# Designing a minibinder against an Archangiaceae protein

The target is the Activator of Hsp90 ATPase homologue 1/2-like C-terminal domain-containing protein from Archangiaceae.

Target sequence: MTQASIGMGVARVEVEVTISAPRERVWRALVEEAGQWWPKDFYVGREPKGFVIEARPGGRVFEDWGGDAGALWYTVLVVEPPAVLEMAGHLTPAFGGPATTTVRLTLKEQGGETVVRVEDAVFGRVDENTSPRLREGWRTLMGSGGLKGHVEKKAP

Starting binder: GKKKEKKRYPFFVFYKGKWVKIYIEADDEEFEEVFEEILDLLDAVEYAKNKEEMKKYLKKIREVLKKNGLKAVIEIWKNNEIIEEI

Modelled complex:
């Protein structure tokens, strides 16, 4: 069995999570409090100092390991507070690539709650398991183990 | 300078709801000697049909590293916890 080339394709997913909070609160948690909700098992580094989202065009979405060390997850492309964060990332072979991804997060206020929608498109090394993995990953990041859980943890 | 610096080279693979995290301790020359073989085995881990086969390939990674005198941390993570070490 010889691999002459890596199969290349596109995978797309959409995930929605409803968070019981106003959009402005959800937005602040998303872009300003990432170090508080980014799950430990999603960190690449063994001893990360934090996780940062610089919510501006050309901003970084990255793990801070101290000093000049870290891991860049995404570069920010579009920010329309409190509603839109669009970003792009690259996966090296060590992280399941080669691939490039574009991710668009949108926040829509609905009945006093916020619907967070994630659209993730991956171009490069993909197969039939890529979309399920992406969907599970984003549901974890946005769900009770991540952003949703963080925001909804509040005083009575 | 010219001194060889040991680093931790990370590999990060998602397998059926779990993160497999591998940190290889090596200098640049040592790492380059094993890099392609480790990537091939990581592909086998990622596409393993079941947990037993996935762990078989993780153990093969350990064997390759040991044969080359290299140490590594190999952890399986779920729900913010290490659930296994290989």
């Amino acid at each position: 069995m010889t691999q002459a080339s890596i199969g290349m394709g596109v995978a797309r997913v959409e995930v929605e999570v409803t968070i019981s909070a106003p959009r402005e609160r959800v937005w602040r948690a998303l872009v300003e409090e990432a170090g508080q909700w980014w799950p430990k098992d999603f960190y690449v580094g063994r001893e990360p100092k934090g996780f940062v989202i610089e919510a501006r065009p050309g901003g970084r979405v990255f793990e801070d390991w101290g000093g000049d060390a870290g891991a860049l997850w995404y570069t920010v492309l579009v920010v329309e507070p409190p509603a839109v964060l669009e970003m792009a990332g690259h996966l090296t072979p060590a992280f399941g690539g080669p691939a490039t991804t574009t991710v668009r997060l949108t926040l829509k206020e609905q009945g006093g709650e916020t619907v967070v929608r994630v659209e993730d498109a991956v171009f490069g090394r993909v197969d039939e398991n890529t979309s399920p993995r992406l969907r599970e990953g984003w549901r974890t990041l946005m769900g009770s183990g991540g952003l949703k859980g963080h925001v909804e943890k509040k005083a009575p | 300078g010219k001194k060889k610096e040991k680093k931790r080279y990370p590999f990060f693979v998602f397998y059926k709801g779990k993160w497999v995290k591998i940190y290889i301790e090596a200098d640049d020359e040592e790492f380059e000697e094993v890099f392609e073989e480790i990537l091939d085995l990581l592909d086998a881990v990622e596409y393993a049909k079941n947990k037993e086969e996935m762990k078989k390939y993780l153990k093969k990674i350990r064997e390759v590293l040991k044969k080359n005198g290299l140490k590594a941390v190999i952890e399986i993570w779920k729900n913010n916890e290490i659930i296994e070490e290989i």

Every structure and binding outcome here is a prediction, with no experimental measurement behind it.

## Mutant 1

Problem: The binder's Phe12, on strand 1, rests against target Phe42, Tyr43, Val44, Trp73 and Phe95, while its Gly17 and Lys78 only graze the target. After Phe12Arg+Gly17Leu+Lys78Phe, how well does it bind?

Solution: Probably far less well, and no reliable pose emerges. Putting a charge into a hydrophobic patch is a plausible cause, though the three substitutions cannot be separated.

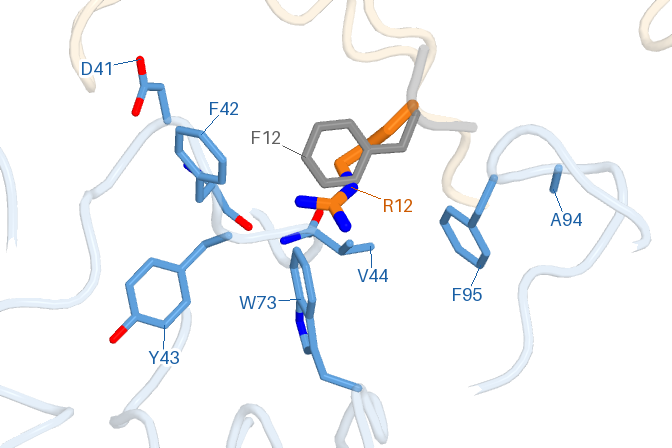
Phe12Arg overlaid on the earlier pose, with the old side chain gray, the new one orange, and target residues including Phe42 and Phe95 blue. In every panel, a dashed line is a polar contact in that particular model; the description keeps to bonds found in a majority of the models.

## Mutant 2

Problem: The binder's loop residue Gly17 brushes target Glu136, and its Trp77, on strand 3, lies against target Lys40 and Asp41. True or false: Gly17Asn+Trp77Lys strengthens binding.

Solution: False; predicted binding is much weaker. The binder cannot be placed confidently, perhaps because lysine lacks tryptophan's broad packing surface.

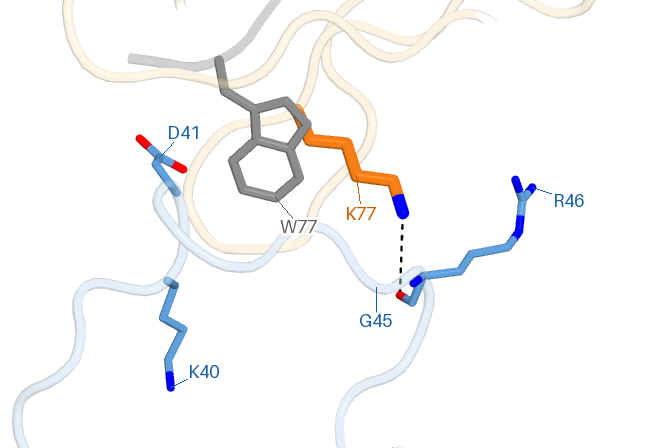
Trp77Lys beside target Lys40 and Asp41.

## Mutant 3

Problem: On binder strand 3, Glu75 forms a salt bridge with target Arg46, and Lys78 skims target Asp41. Assume Glu75Asp+Lys78Asp is introduced. Is binding predicted to drop?

Solution: Yes, it is predicted to drop, leaving the pose uncertain. The shorter Asp75 may miss its partner, and Asp78 may repel target Asp41.

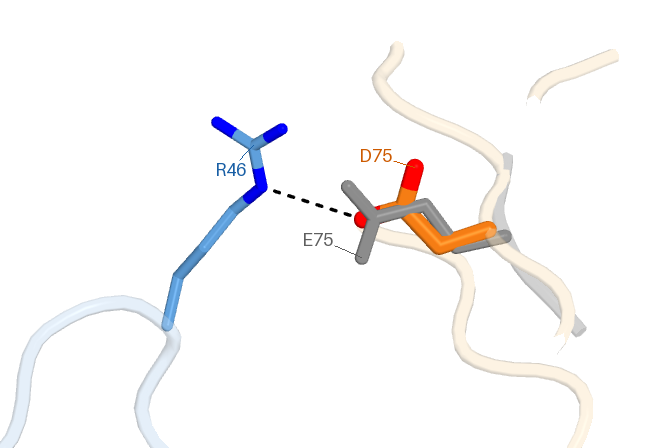
Glu75Asp with target Arg46.

## Mutant 4

Problem: Binder Phe12 covers the hydrophobic patch. On binder helix 1, Glu46 pairs with target Arg125 and Arg133, and Tyr47 hydrogen-bonds to target Asp127. Relative to the incumbent, still the starting design, would Phe12Gln+Glu46Asp+Tyr47Glu raise or lower binding?

Solution: Lower it, the prediction says. Gln12 loses target Phe42, Tyr43 and Trp73, Asp46 loses the Arg125 bridge, and Glu47 loses the hydrogen bond. These losses probably outweigh a new bond from binder Trp19 to the target's backbone.

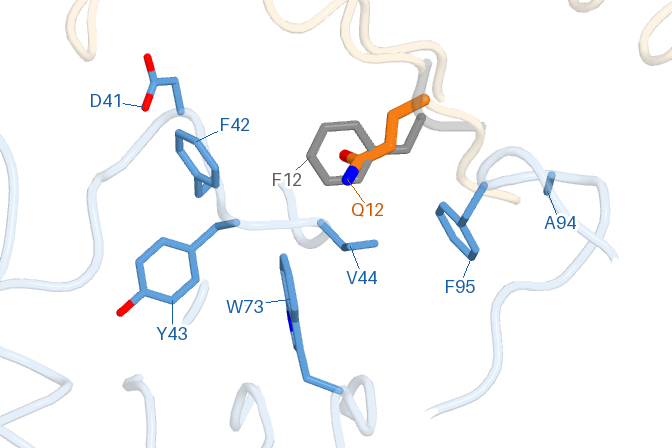
Phe12Gln among target Phe42, Val44, Trp73 and Phe95.

## Mutant 5

Problem: Binder Glu46 and Glu75 both form salt bridges with target arginines. Characterise the effect of Glu46Asp+Glu75Lys on binding.

Solution: Very unfavourable: predicted binding suffers badly, with no dependable pose. One likely contributor is that Lys75 brings a positive charge toward target Arg46.

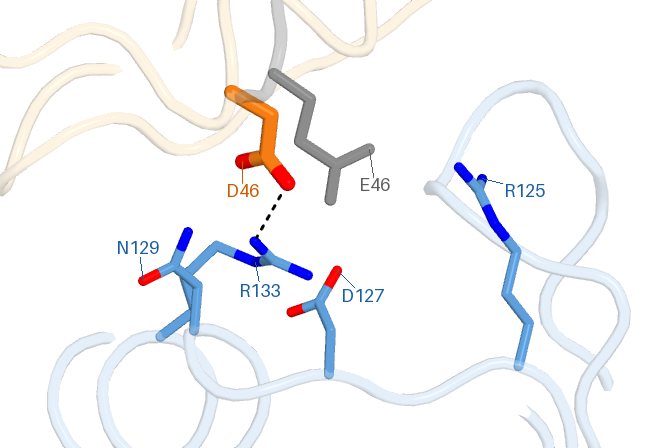
Glu46Asp near target Arg125, Asp127 and Arg133.

## Mutant 6

Problem: Binder Tyr47 hydrogen-bonds to target Asp127, and the binder's loop residue Asn80 bonds to the backbone of target Lys40 and Asp41. Should you expect Tyr47Phe+Asn80Arg to leave binding intact, or change it?

Solution: Expect a large change for the worse. No convincing complex forms in the model, possibly because bulky arginine cannot reproduce asparagine's close hydrogen bonds. The lost tyrosine hydroxyl may also matter.

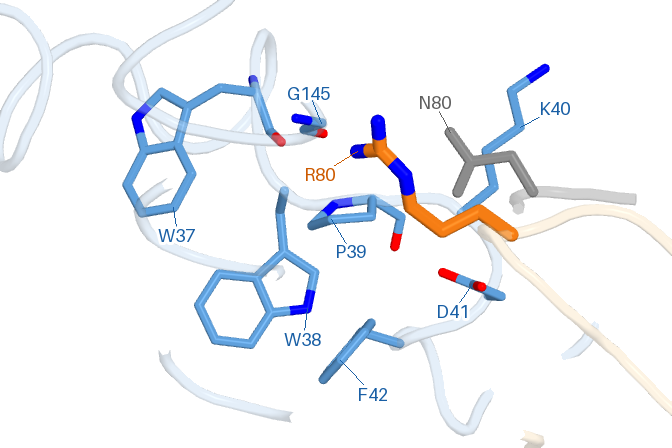
Asn80Arg overlaid on the earlier pose, by target Pro39, Lys40 and Asp41.

## Mutant 7

Problem: Binder Phe12 sits on the hydrophobic patch, while on helix 1 Asp40 has no lasting contact and Tyr47 meets target Asp127. After Phe12Met+Asp40Glu+Tyr47Asp, how well does the design bind?

Solution: Better, by prediction, so it becomes the incumbent. Met12 keeps most of the patch and the backbone hydrogen bond to target Ala94, suggesting that a flexible hydrophobic chain fits here. Glu40 grazes target Thr2, and Asp47 sits near the like-charged target Asp127. These contacts do not readily explain the gain.

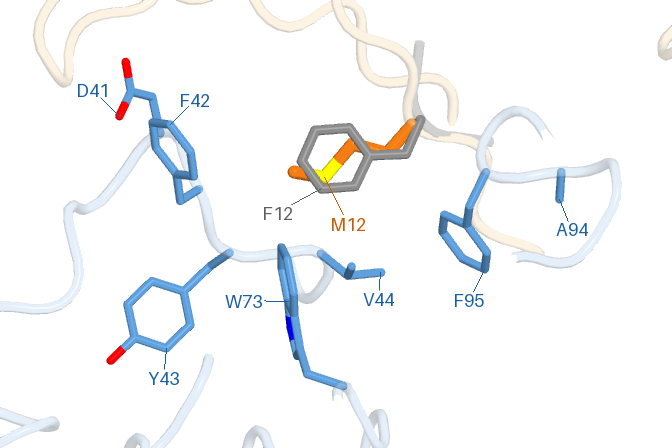
Phe12Met among target Phe42, Tyr43, Val44 and Phe95.

## Mutant 8

Problem: Binder Pro10, on strand 1, touches target Val44 and Phe95, and Trp19, on strand 2, touches target Asp41 and Phe42. True or false: Pro10Asn+Trp19Phe strengthens binding.

Solution: False; predicted binding is essentially unchanged, and the incumbent stays. Asn10 keeps only Val44, Phe19 keeps both partners, and binder Tyr23 gains target Gly45. A smaller aromatic ring seems adequate at position 19.

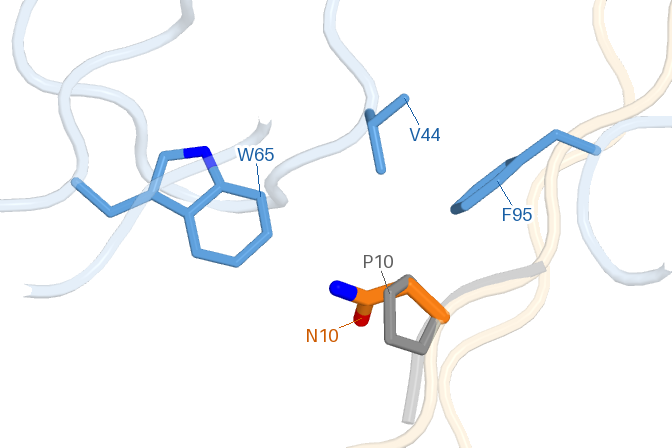
Pro10Asn near target Val44 and Phe95.

## Mutant 9

Problem: Binder Lys21, on strand 2, hydrogen-bonds to the target backbone around Asp41, where binder Trp77 also packs. Suppose Lys21Leu+Trp77His is introduced. Is binding predicted to drop?

Solution: Yes, a steep drop is predicted, and the pose is unresolved. Leucine's side chain cannot donate hydrogen bonds and histidine offers less surface, so either could be responsible.

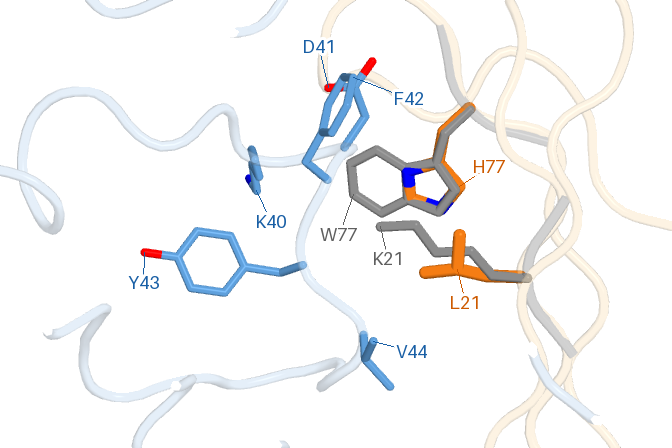
Lys21Leu+Trp77His overlaid on the earlier pose, by target Lys40, Asp41 and Tyr43.

## Mutant 10

Problem: Binder Gly17 and Lys78 make only glancing contacts, whereas Asn80 nestles against target Pro39 and Lys40. Relative to the incumbent, would Gly17Pro+Lys78Leu+Asn80Ile raise or lower binding?

Solution: It is expected to lower it greatly, and no trustworthy pose results. Isoleucine lacks asparagine's hydrogen-bonding amide, and proline may strain the loop.

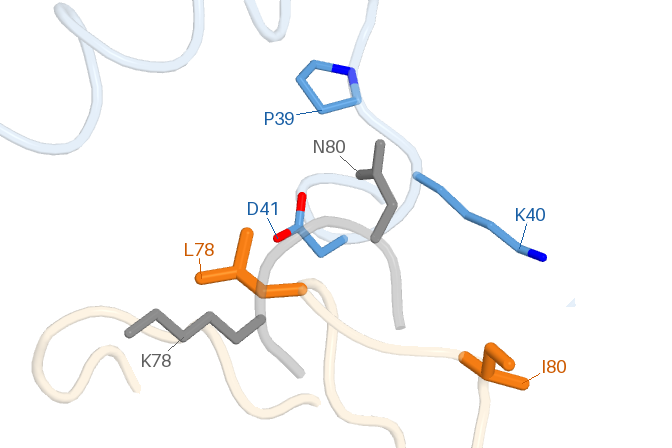
Lys78Leu+Asn80Ile overlaid on the earlier pose, by target Pro39, Lys40 and Asp41.

## Mutant 11

Problem: On binder helix 1, Phe35 has no consistent target contact, and Leu39 leans on target Pro93. Characterise the effect of Phe35Glu+Leu39Val.

Solution: Favourable: predicted binding improves, and both substitutions are kept. Val39 still touches Pro93. Target Arg125 gains packing from binder Asp43 and a salt bridge from Asp47, although binder Pro10 loses target Phe95. The helix may sit more snugly, but neither substitution can be credited alone.

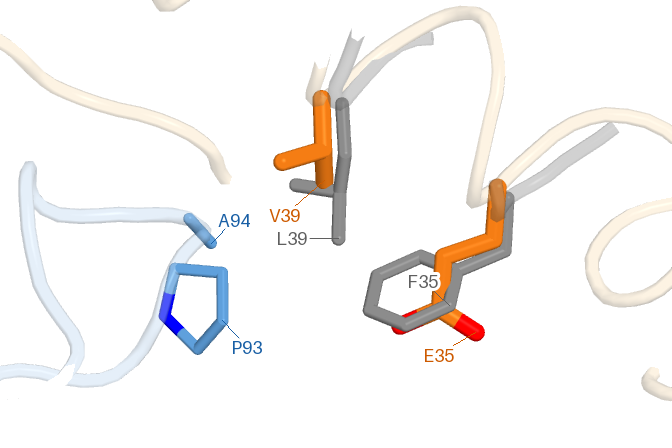
Phe35Glu+Leu39Val with target Pro93 and Ala94.

## Mutant 12

Problem: Binder Phe14, on strand 1, lies along a target helix at Arg133, Glu136 and Gly137, while binder Trp77 covers target Lys40 and Asp41. Should you expect Phe14Glu+Trp77Asn to leave binding intact, or change it?

Solution: Expect much weaker binding, with no clear placement. Losing both aromatic surfaces probably hurts, and Glu14 may repel target Glu136.

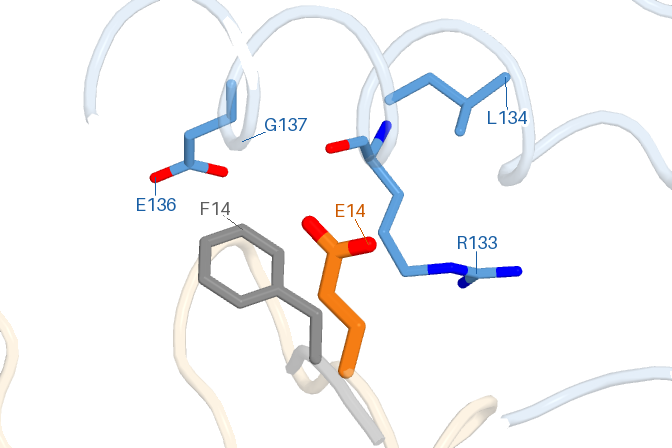
Phe14Glu overlaid on the earlier pose, by target Arg133, Glu136 and Gly137.

## Mutant 13

Problem: Binder Met12 now spans the whole hydrophobic patch, and Phe14 rests on the target helix. After Met12Ile+Phe14Trp, how well does the design bind?

Solution: Less well, as modelled. Trp14 adds packing on target Phe42 and a hydrogen bond to Glu136, but Ile12 packs only against target Val44, and binder Asp47 loses its salt bridge. Branched isoleucine may lack the reach this patch needs.

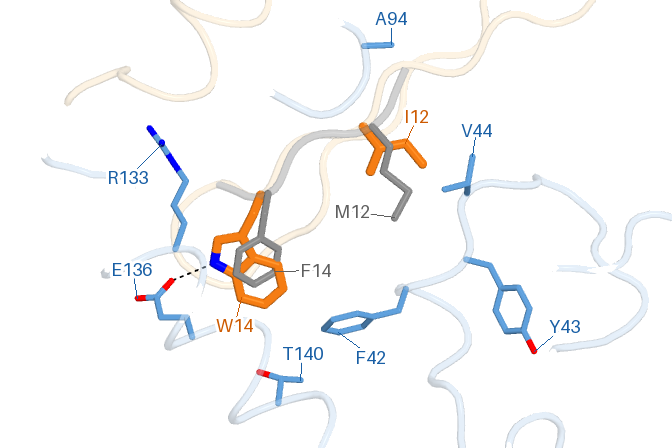
Met12Ile+Phe14Trp with target Phe42, Val44, Arg133 and Glu136.

## Mutant 14

Problem: Binder Phe14 contacts target Arg133, Glu136 and Gly137, and binder Asp43 forms a salt bridge with target Arg125. True or false: Phe14Met+Asp43His strengthens binding.

Solution: True, predicted binding improves, and this mutant becomes the incumbent. Met14 retains only Arg133. His43 packs against target Pro93 and Arg125, and hydrogen-bonds to that arginine and to the backbone of target Pro93 and Gly97. A ring that both packs and bonds plausibly suits these loops, though His43 is not tested alone.

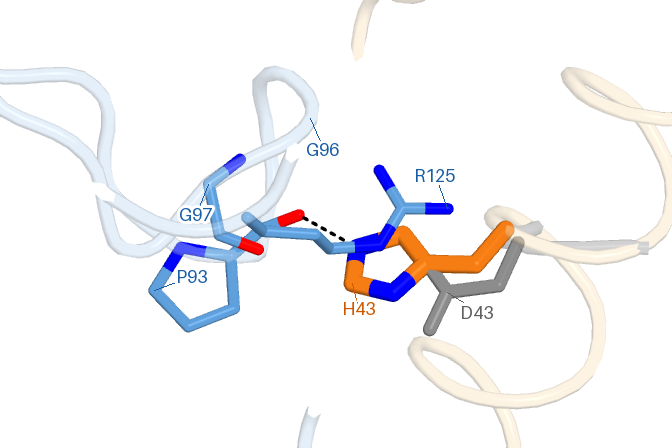
Asp43His among target Pro93, Gly97 and Arg125.

## Mutant 15

Problem: Binder Pro10 touches target Val44 and Phe95, while binder Glu46 and Glu75 pair with target arginines. Assume Pro10Gly+Glu46Asp+Glu75Asp is introduced. Is binding predicted to drop?

Solution: Yes, it is predicted to fall sharply. Gly10 makes only faint contact, Asp75 loses its bridge to target Arg46, and binder His43 lets go of target Pro93. Asp46 keeps its bridges but nears the acidic target Asp127. The shorter residues apparently loosen several parts of the interface.

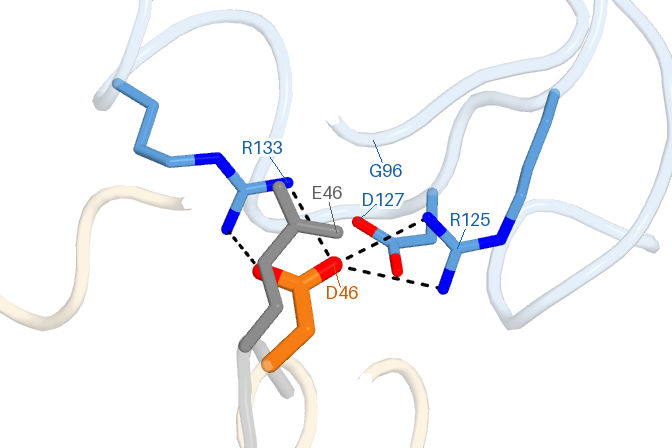
Glu46Asp with target Arg125, Asp127 and Arg133.

## Mutant 16

Problem: In the binder, Met12 covers the hydrophobic patch, Lys21 bonds to the backbone of target Asp41 and Tyr43, and Val39 touches target Pro93. Against the incumbent, would Met12Phe+Lys21Arg+Val39Trp raise or lower binding?

Solution: It is predicted to lower it severely, with no credible pose. Since the starting design accommodates Phe12, crowding by Arg21 or Trp39 seems the likelier cause.

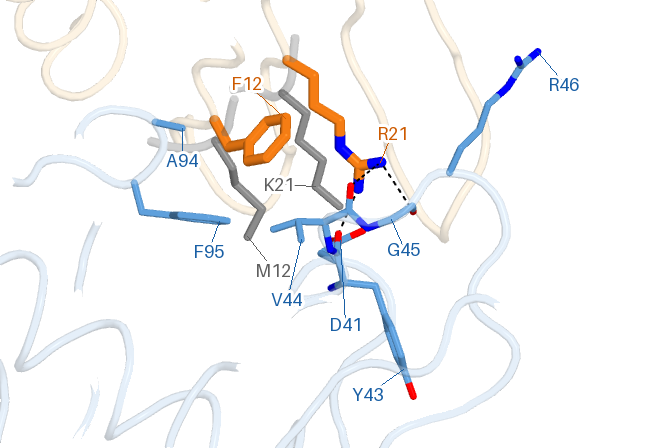
Met12Phe+Lys21Arg near target Asp41, Tyr43, Val44 and Phe95.

## Mutant 17

Problem: The binder's loop residue Lys16 brushes target Glu136, and its Glu46 pairs with target Arg125 and Arg133. Characterise the effect of Lys16Asn+Glu46Met.

Solution: Neutral: predicted binding is about the same, so the incumbent stands. Asn16 has no lasting contact, binder His43 loses its bond to target Gly97, and Met46 rests against target Gly96 and Arg133. That packing may compensate for the lost salt bridges.

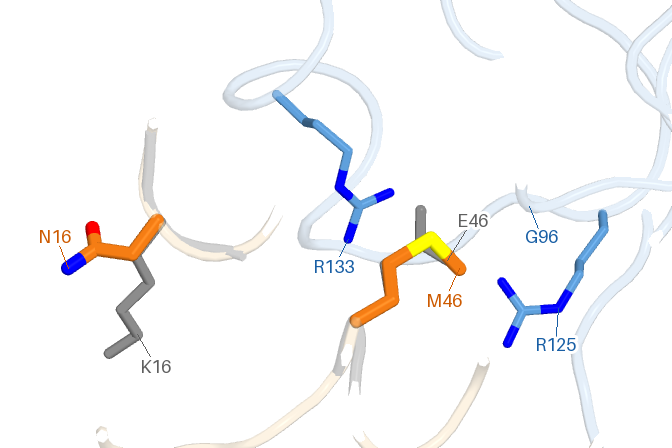
Lys16Asn+Glu46Met with target Gly96, Arg125 and Arg133.

## The final design

Mutant 14 is the best overall, with far better predicted binding than the start. It carries Phe12Met+Phe14Met+Phe35Glu+Leu39Val+Asp40Glu+Asp43His+Tyr47Asp.

Final sequence: GKKKEKKRYPFMVMYKGKWVKIYIEADDEEFEEVEEEIVELLHAVEDAKNKEEMKKYLKKIREVLKKNGLKAVIEIWKNNEIIEEI

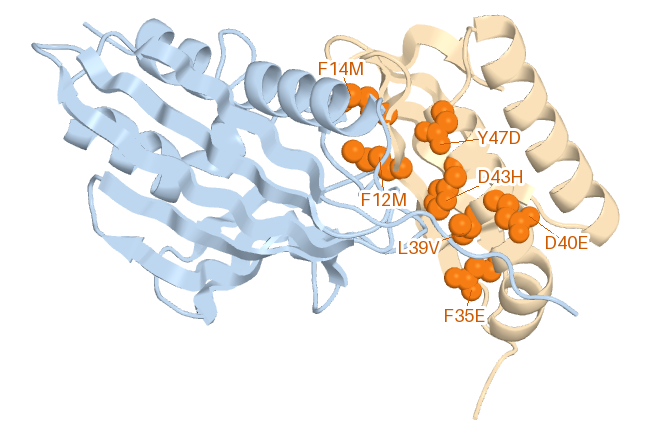
The final complex, with the target pale blue, the binder pale orange, and side chains that differ from the start as orange spheres.

## What this target wants from a binder

On binder strand 1, the predictions favour a long hydrophobic side chain at position 12, such as methionine or phenylalanine, covering target Phe42, Tyr43, Val44, Trp73 and Phe95 while its backbone bonds to target Ala94. A nonpolar residue at 14 packs against target Arg133.

On helix 1, they favour compact Val39 and hydrogen-bonding His43 beside target Pro93, with Glu46 and Asp47 facing target Arg125 and Arg133. Methionine also appears acceptable at 46.

They favour keeping binder Lys21, Trp77, Asn80 and an aromatic residue at 19 around target Asp41, and binder Glu75 within reach of target Arg46.

Because substitutions always come in groups here, individual blame is tentative. Still, the predictions argue against polar or branched side chains at 12, an acid at 14, aspartate at 46, and a shortened or reversed charge at 75.